User: The target is a LytTR family DNA-binding domain-containing protein from Eubacteriales, possibly just one domain of it, and the binder is an antibody Fv.

Target sequence: MQTGFGSFFENDLCLPAHKFPINVNRTIILLDIRQIVYIETCCRSCIIHTVSRDYTENQLLGEYEKRLSSCGFYRIHKSYLINLNYISEMFPWANNSMAVKMQGFEKEILPVGREKIKQFKQIIGV

Starting heavy (HC) and light (LC) variable domains: VH: EVQLQQSGAELVKPGASVKLSCTSSGFTSTKALIQWVKQRPEEGLEWIGRIDRVIGDIKYDPKFQGKATITVDTSSNTAYLQLNSLTSEDTALYYCTRMEYESGQQYEYWGQGTLVTVSA VL: DIQMTQSPASLSASVGETVTITCRASGNIEGFLSWFQQKQGKSPQLLVYSASNLADGVPSRFSGSGSGTQYSLKINSLQPEDFGTYYCQHNYDDPSTFGGGTKLEIK

Predicted starting complex, target first:
């Protein structure tokens, strides 16, 4: 799926072999970046939502943002870092706001922070 | 199908408080915007306030600050409207609404309304 | 706060006629406007959202239009089931105020 800016799909340049290591219960799991849909904060941990299953790592969302921002990921909200390749829908929400749904997770509505909306629209090309 | 079931009618005396409920079922999104709306007899619709669980806040019309309190119990998918210091001006039908978005379509569901009658 | 001025307050029309109801906002609401129909003794139902998008299941004889501060609901070829009261509401900002309503009655 292409979303308009080819640089969002250049994952080969950001990490070797598209691998993203995470530490789950002292086991290093090498995730494929292309399979990560979005990451959300949950208490002191983050839930990494992939096309196949969820992973939980005791880590700050900001650390994922640092590691993945050049890999087609964008922080839309204090609680959500999304893979731009998996946006299913973008739509207006109440109070002059915006929200998205992610492919495979259409039961969840993710808010776009108001301060993020302008840049987010520019990135998507809308 | 999404349904909103509201609590039964209330007959109360001036100065009392009442707590109305609105229970959601069949919803397609786990988080939603819920509004409360007042309609006095033979009159129009008046926005009271909202709890927006997508953006994470609660807001009221200034006219209802101190009069109304909106809360939610997520374990039972029930929103509440508490009305304090009731007067005859509070006699009205009170609706809850739920906004959802699915497959390019916005939906808005309304409960059946709860009649509150304030009588001396 | 943004106030919605809805006109006319009441309207009489015959089956088969075309009517237009308007709402004017006191400030720019950028298309964040919905239209509702309320039949007597029933809860309101969404007809149009985002100024011009027809809600699911609403007949195509209903249409919404407008931008900025000026919005309209048009009902082509009125049917017996279309009589009732119509409201607009913005959700651009808080409070999300309603228009005063338009009672549409059979002539």
């Amino acid at each position: 799926m292409q979303t308009g800016f080819g640089s969002f799909f250049e994952n080969d340049l950001c990490l070797p072999a598209h691998k993203f290591p995470i530490n789950v219960n002292r086991t290093i799991i090498l995730l494929d970046i292309r399979q990560i849909v979005y990451i959300e904060t949950c208490c002191r941990s983050c839930i990494i939502h992939t096309v196949s299953r969820d992973y939980t790592e005791n880590q700050l969302l900001g650390e994922y943002e640092k590691r993945l921002s050049s890999c087609g990921f964008y922080r839309i909200h204090k609680s959500y870092l999304i893979n731009l390749n998996y946006i299913s829908e973008m739509f207006p929400w109440a109070n002059n706001s915006m929200a998205v749904k992610m492919q495979g997770f259409e039961k969840e509505i993710l808010p776009v922070g108001r301060e993020k909306i302008k840049q987010f629209k520019q990135i998507i090309g809308v | 199908e999404v349904q909103l079931q509201q609590s039964g009618a209330e007959l109360v005396k001036p100065g009392a408080s009442v707590k109305l409920s609105c229970t959601s079922s069949g919803f397609t999104s786990t988080k939603a915007l819920i509004q409360w709306v007042k309609q006095r007899p033979e009159e129009g619709l008046e926005w009271i306030g909202r709890i927006d669980r997508v953006i994470g806040d609660i807001k009221y019309d200034p006219k209802f600050q101190g009069k109304a309190t909106i809360t939610v119990d997520t374990s039972s998918n029930t929103a509440y409207l508490q009305l304090n210091s009731l007067t005859s001006e509070d006699t009205a039908l009170y609706y809850c609404t739920r906004m959802e978005y699915e497959s390019g379509q916005q939906y808005e569901y309304w409960g059946q309304g709860t009649l509150v009658t304030v009588s001396a | 706060d943004i106030q919605m001025t809805q006109s006319p307050a009441s309207l009489s029309a015959s089956v088969g006629e075309t009517v237009t109801i308007t709402c004017r906002a006191s400030g720019n609401i950028e298309g964040f406007l919905s239209w509702f129909q309320q039949k007597q003794g029933k809860s309101p139902q969404l007809l149009v959202y985002s100024a011009s998008n027809l809600a699911d299941g609403v007949p195509s004889r209903f249409s919404g239009s407008g931008s900025g501060t000026q919005y309209s609901l048009k009902i082509n070829s009125l049917q017996p089931e279309d009589f009732g009261t119509y409201y607009c509401q913005h959700n651009y900002d808080d409070p999300s105020t309603f228009g005063g309503g338009t009672k549409l009655e059979i002539k």

Where is the site?

Reply: It spans the target's Glu89 to Val112, including strand residues Phe91, Trp93 and Ala94 and loop residues Asn95, Asn96, Ile109 and Pro111. Antibody numbering runs sequentially along each chain. All structures and binding effects here are inferred by computation, not observed. Each candidate is compared with the reference, the best design so far.

User: HC Ile55, in CDR-H2, rests against target Trp93. True or false: I55F changes binding very little.

Reply: False; predicted binding improves greatly. Phe55 keeps Trp93 and reaches target Ser97 and Pro111, although HC Glu102 loses its salt bridge to target Lys101. The broader ring probably covers this largely nonpolar patch better. This candidate becomes the reference.

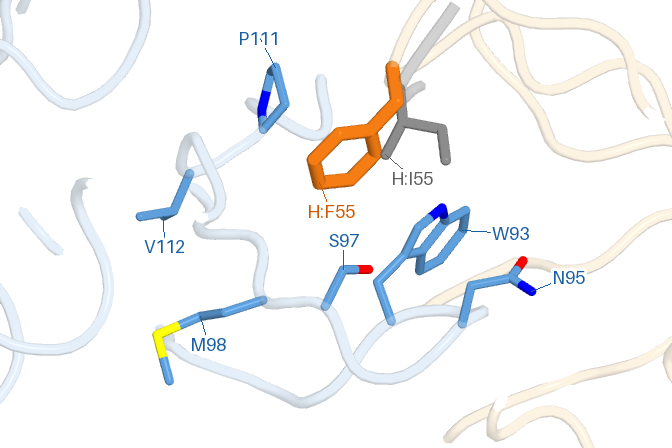
HC I55F near target Trp93, Ser97 and Pro111, with the old side chain gray, the new one orange and target residues blue. The close-ups each come from a single predicted structure, whose polar contacts are dashed; only those that persist from model to model count as bonds in the text.

User: HC Tyr101, in CDR-H3, touches target Phe91 and hydrogen-bonds to Glu89 and, through backbone, to Lys101. Is the Y101H candidate tighter or looser?

Reply: Tighter, by prediction. His101 preserves those interactions while leaning less on Glu89. A smaller polar ring may fit more comfortably beside that acid. The edit is carried forward.

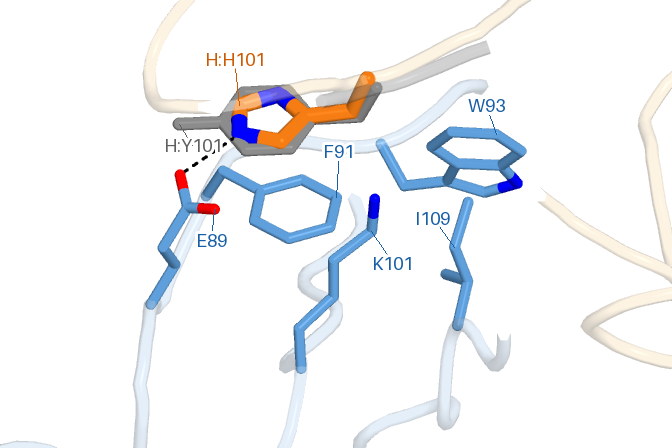
HC Y101H with target Glu89, Phe91 and Lys101.

User: HC Asp52, in CDR-H2, hydrogen-bonds to target Trp93. Does D52W improve recognition?

Reply: No, predicted recognition worsens sharply. The complex cannot be modelled reliably, so new contacts are unknown. Tryptophan plausibly removes a hydrogen-bond acceptor and crowds the site. Asp52 stays.

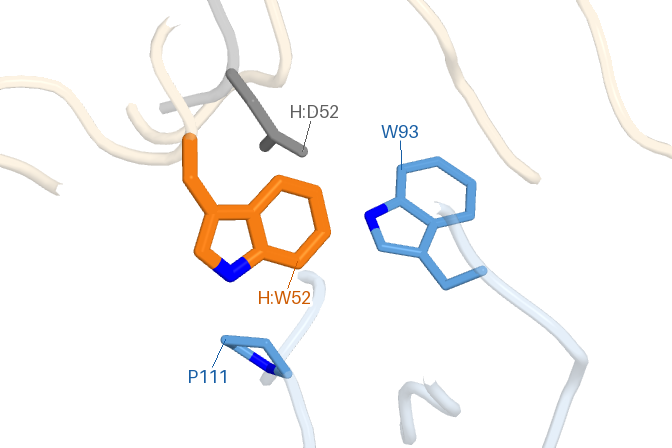
HC D52W with target Trp93 and Pro111.

User: HC Gly104, in CDR-H3, makes a backbone hydrogen bond to target Glu89. True or false: G104A makes little difference.

Reply: True, as modelled. Alanine makes the same bond, which presumably needs no particular side chain. The reference is unchanged.

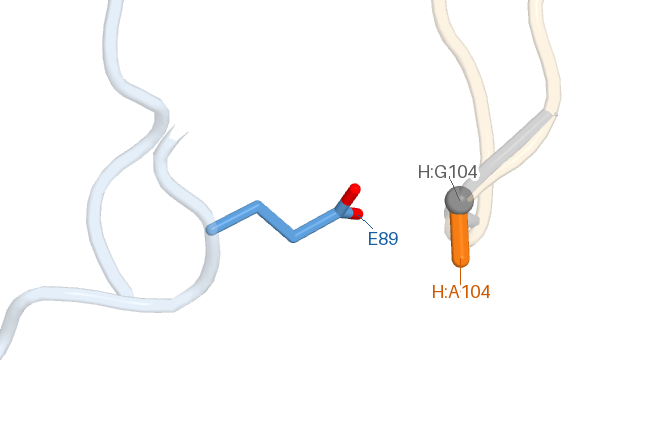
HC G104A with target Glu89.

User: LC Asp94, in CDR-L3, hydrogen-bonds to target Asn95. Does D94Q tighten or loosen binding?

Reply: Neither; predicted affinity roughly matches the reference. Gln94 lies against Asn95 without that bond, while LC Asn91 gains one to the Asn95 backbone, perhaps compensating. The edit is not kept.

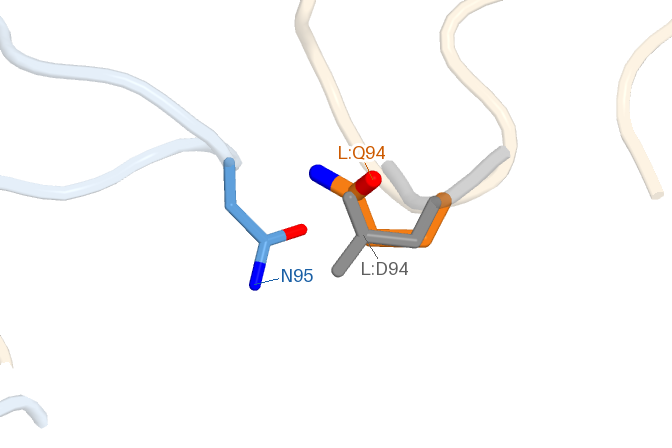
LC D94Q with target Asn95.

User: LC Tyr92, in CDR-L3, contacts target Asn96. Does Y92M confer better recognition?

Reply: No; computed recognition is essentially unaffected. Methionine also contacts Asn96, suggesting that a ring is optional here. LC Asn91 adds hydrogen bonds to the same target loop, with no net benefit. Tyr92 stays.

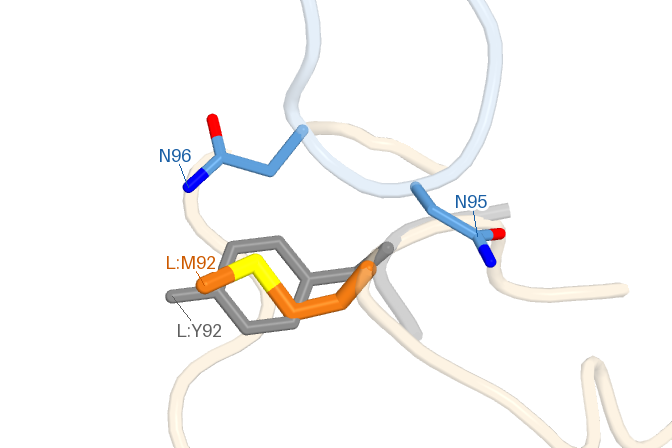
LC Y92M with target Asn95 and Asn96.

User: LC Ser96, in CDR-L3, has no consistent contact with the target. True or false: S96F leaves binding much as it is.

Reply: False; binding is predicted to improve. Phe96 reaches target Ala94 and Asn95, probably filling space that serine leaves empty. Other contacts shift too: HC Ser29 and Lys31 meet target Lys107 and Ile109, respectively, while HC Met99 leaves Ala94. This is the new reference.

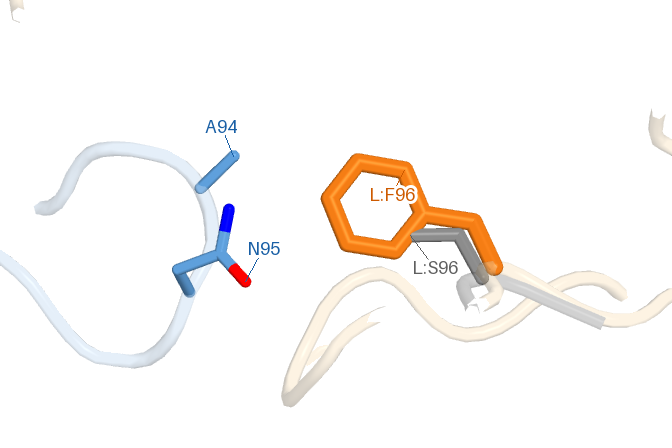
LC S96F with target Ala94 and Asn95.

User: HC Val54, in CDR-H2, nestles among target Trp93, Ile109 and Pro111. Is V54Q tighter or looser?

Reply: Much looser, by prediction. Gln54 hydrogen-bonds to the Ile109 backbone but loses Trp93, and the new HC Ser29 and Lys31 contacts disappear. A polar bond seemingly cannot replace valine's compact hydrophobic fit. Val54 stays.

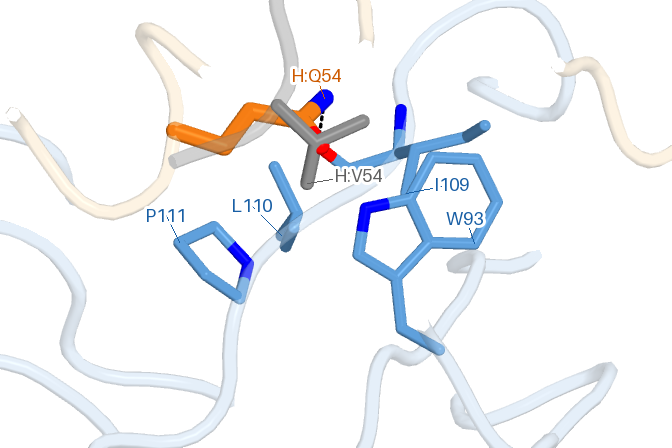
HC V54Q with target Trp93, Ile109 and Pro111.

User: In this reference, LC Asp94 only grazes target Asn95. Does D94Y improve recognition?

Reply: No, modelled recognition is far worse. Tyr94 makes fuller contact with Asn95, but HC Ser29 and Lys31 lose their hold on target Lys107 and Ile109. The bulky ring may shift how the Fv sits. The edit is dropped.

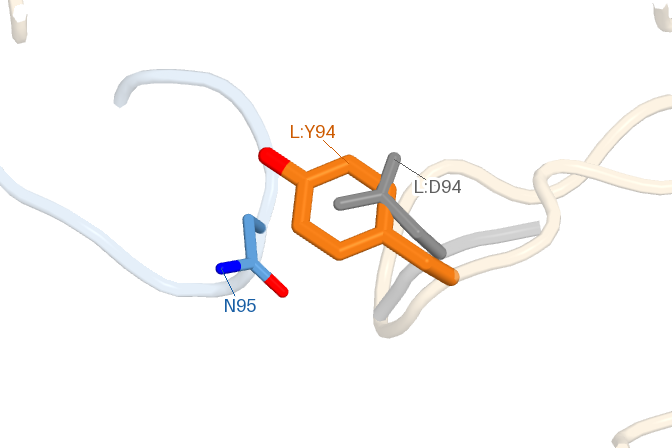
LC D94Y with target Asn95.

User: Neighboring LC Asp93 also just brushes target Asn95. True or false: D93Y hardly alters binding.

Reply: True, in the prediction. Tyr93 lies against target Asn95 and Asn96, but covering these polar residues apparently earns little. The reference stands.

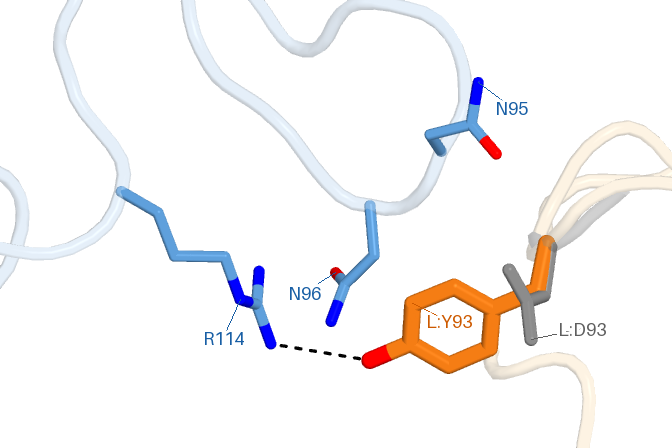
LC D93Y with target Asn95, Asn96 and Arg114.

User: HC Met99, in CDR-H3, sits against target Trp93. Is M99R a tighter or a looser binder?

Reply: It is predicted to be looser. Arg99 keeps Trp93 and hydrogen-bonds to the target's Pro92 backbone, while the CDR-H1 contacts rearrange. Placing a charge in these nonpolar surroundings probably costs more than the bond returns. Met99 stays.

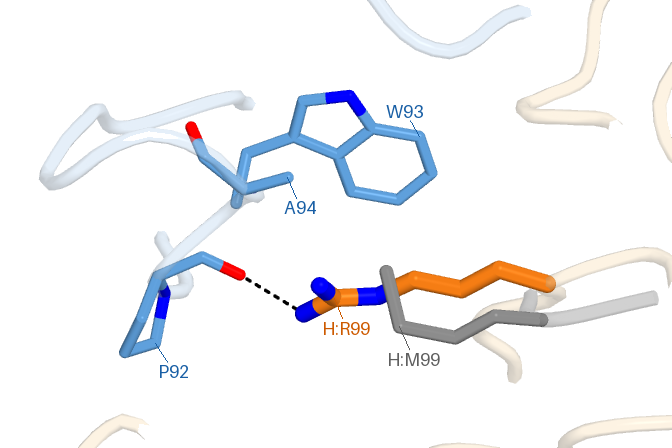
HC M99R with target Pro92, Trp93 and Ala94.

User: HC Leu33, in CDR-H1, makes only slight contact with target Trp93 and Ala94. Does L33G help recognition?

Reply: No, computed recognition falls steeply. Gly33 only skims Trp93, and HC Ser29 and Lys31 lose contacts as HC Thr30 gains them. Leucine may brace the loop, whereas glycine would leave a cavity and add flexibility. Leu33 is retained.

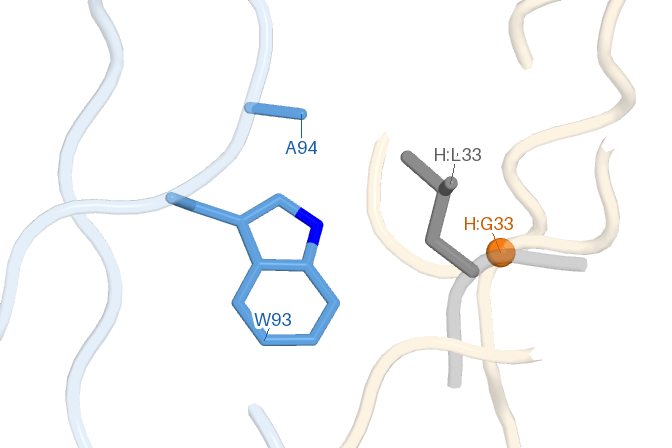
HC L33G with target Trp93 and Ala94.

User: Back at LC Asp93, with its light touch on target Asn95, true or false: D93T has little effect.

Reply: True, as predicted binding is about level. Threonine's contact is equally faint. Together with the tyrosine result, this suggests a tolerant position. The reference is unchanged.

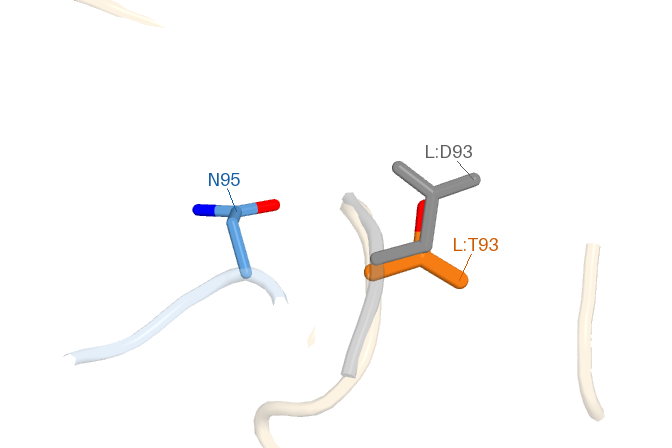
LC D93T with target Asn95.

User: And LC Asp94, at the fringe of target Asn95: is D94A tighter or looser?

Reply: Looser, in the model. Ala94 stays marginal, LC Asp93 gains a hydrogen bond to Asn95, and HC Lys31 loses target Ile109. These contacts do not clearly explain the decline. Since glutamine is tolerated in an earlier reference and tyrosine fares badly, a medium-sized polar residue may suit best. Asp94 stays.

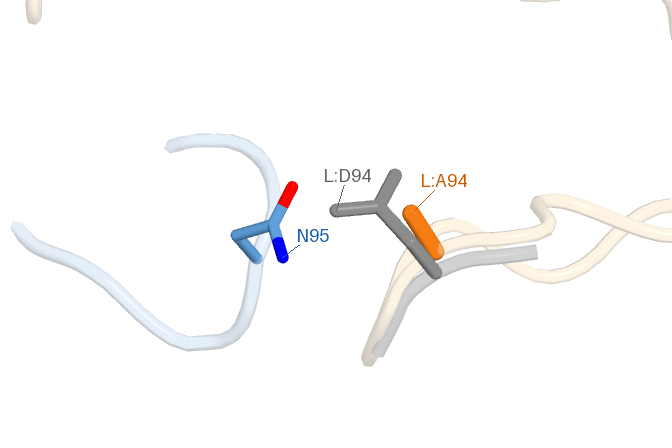
LC D94A with target Asn95.

User: Which design is best overall?

Reply: The one carrying HC I55F+Y101H and LC S96F. Its interface is modelled with confidence, and it is predicted to bind far better than the start.

Its sequence: VH: EVQLQQSGAELVKPGASVKLSCTSSGFTSTKALIQWVKQRPEEGLEWIGRIDRVFGDIKYDPKFQGKATITVDTSSNTAYLQLNSLTSEDTALYYCTRMEHESGQQYEYWGQGTLVTVSA VL: DIQMTQSPASLSASVGETVTITCRASGNIEGFLSWFQQKQGKSPQLLVYSASNLADGVPSRFSGSGSGTQYSLKINSLQPEDFGTYYCQHNYDDPFTFGGGTKLEIK

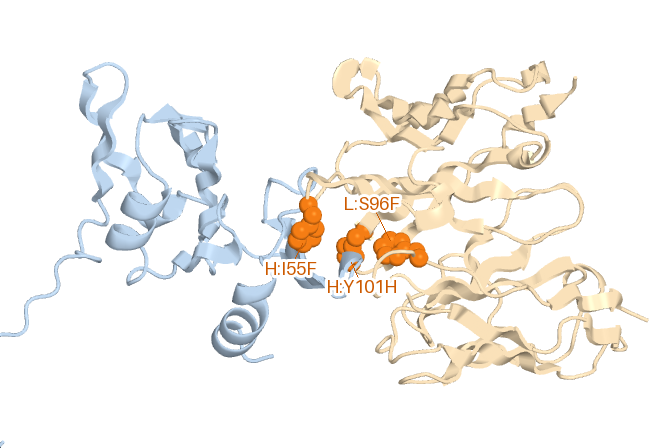
The whole final complex, with the target pale blue, the binder pale orange and side chains that differ from the start as orange spheres.

User: What does this target want from a binder?

Reply: The predictions favor nonpolar cover around target Trp93, Ile109 and Pro111: compact valine at HC 54, phenylalanine at HC 55 and methionine at HC 99, with Leu33 in support and Asp52 hydrogen-bonding to Trp93. They prefer histidine to tyrosine at HC 101, beside target Glu89 and Phe91. At target Ala94 to Asn96, they favor phenylalanine at LC 96 and a moderate polar side chain at LC 94, while LC Asn91 and Tyr92 supply backbone hydrogen bonds.

LC 92, LC 93 and HC 104 tolerate the edits tried without predicted gain. The predictions argue against large rings at HC 52 or LC 94, trimming HC 33 or LC 94, and polar or charged replacements at HC 54 or 99, even when these add a hydrogen bond.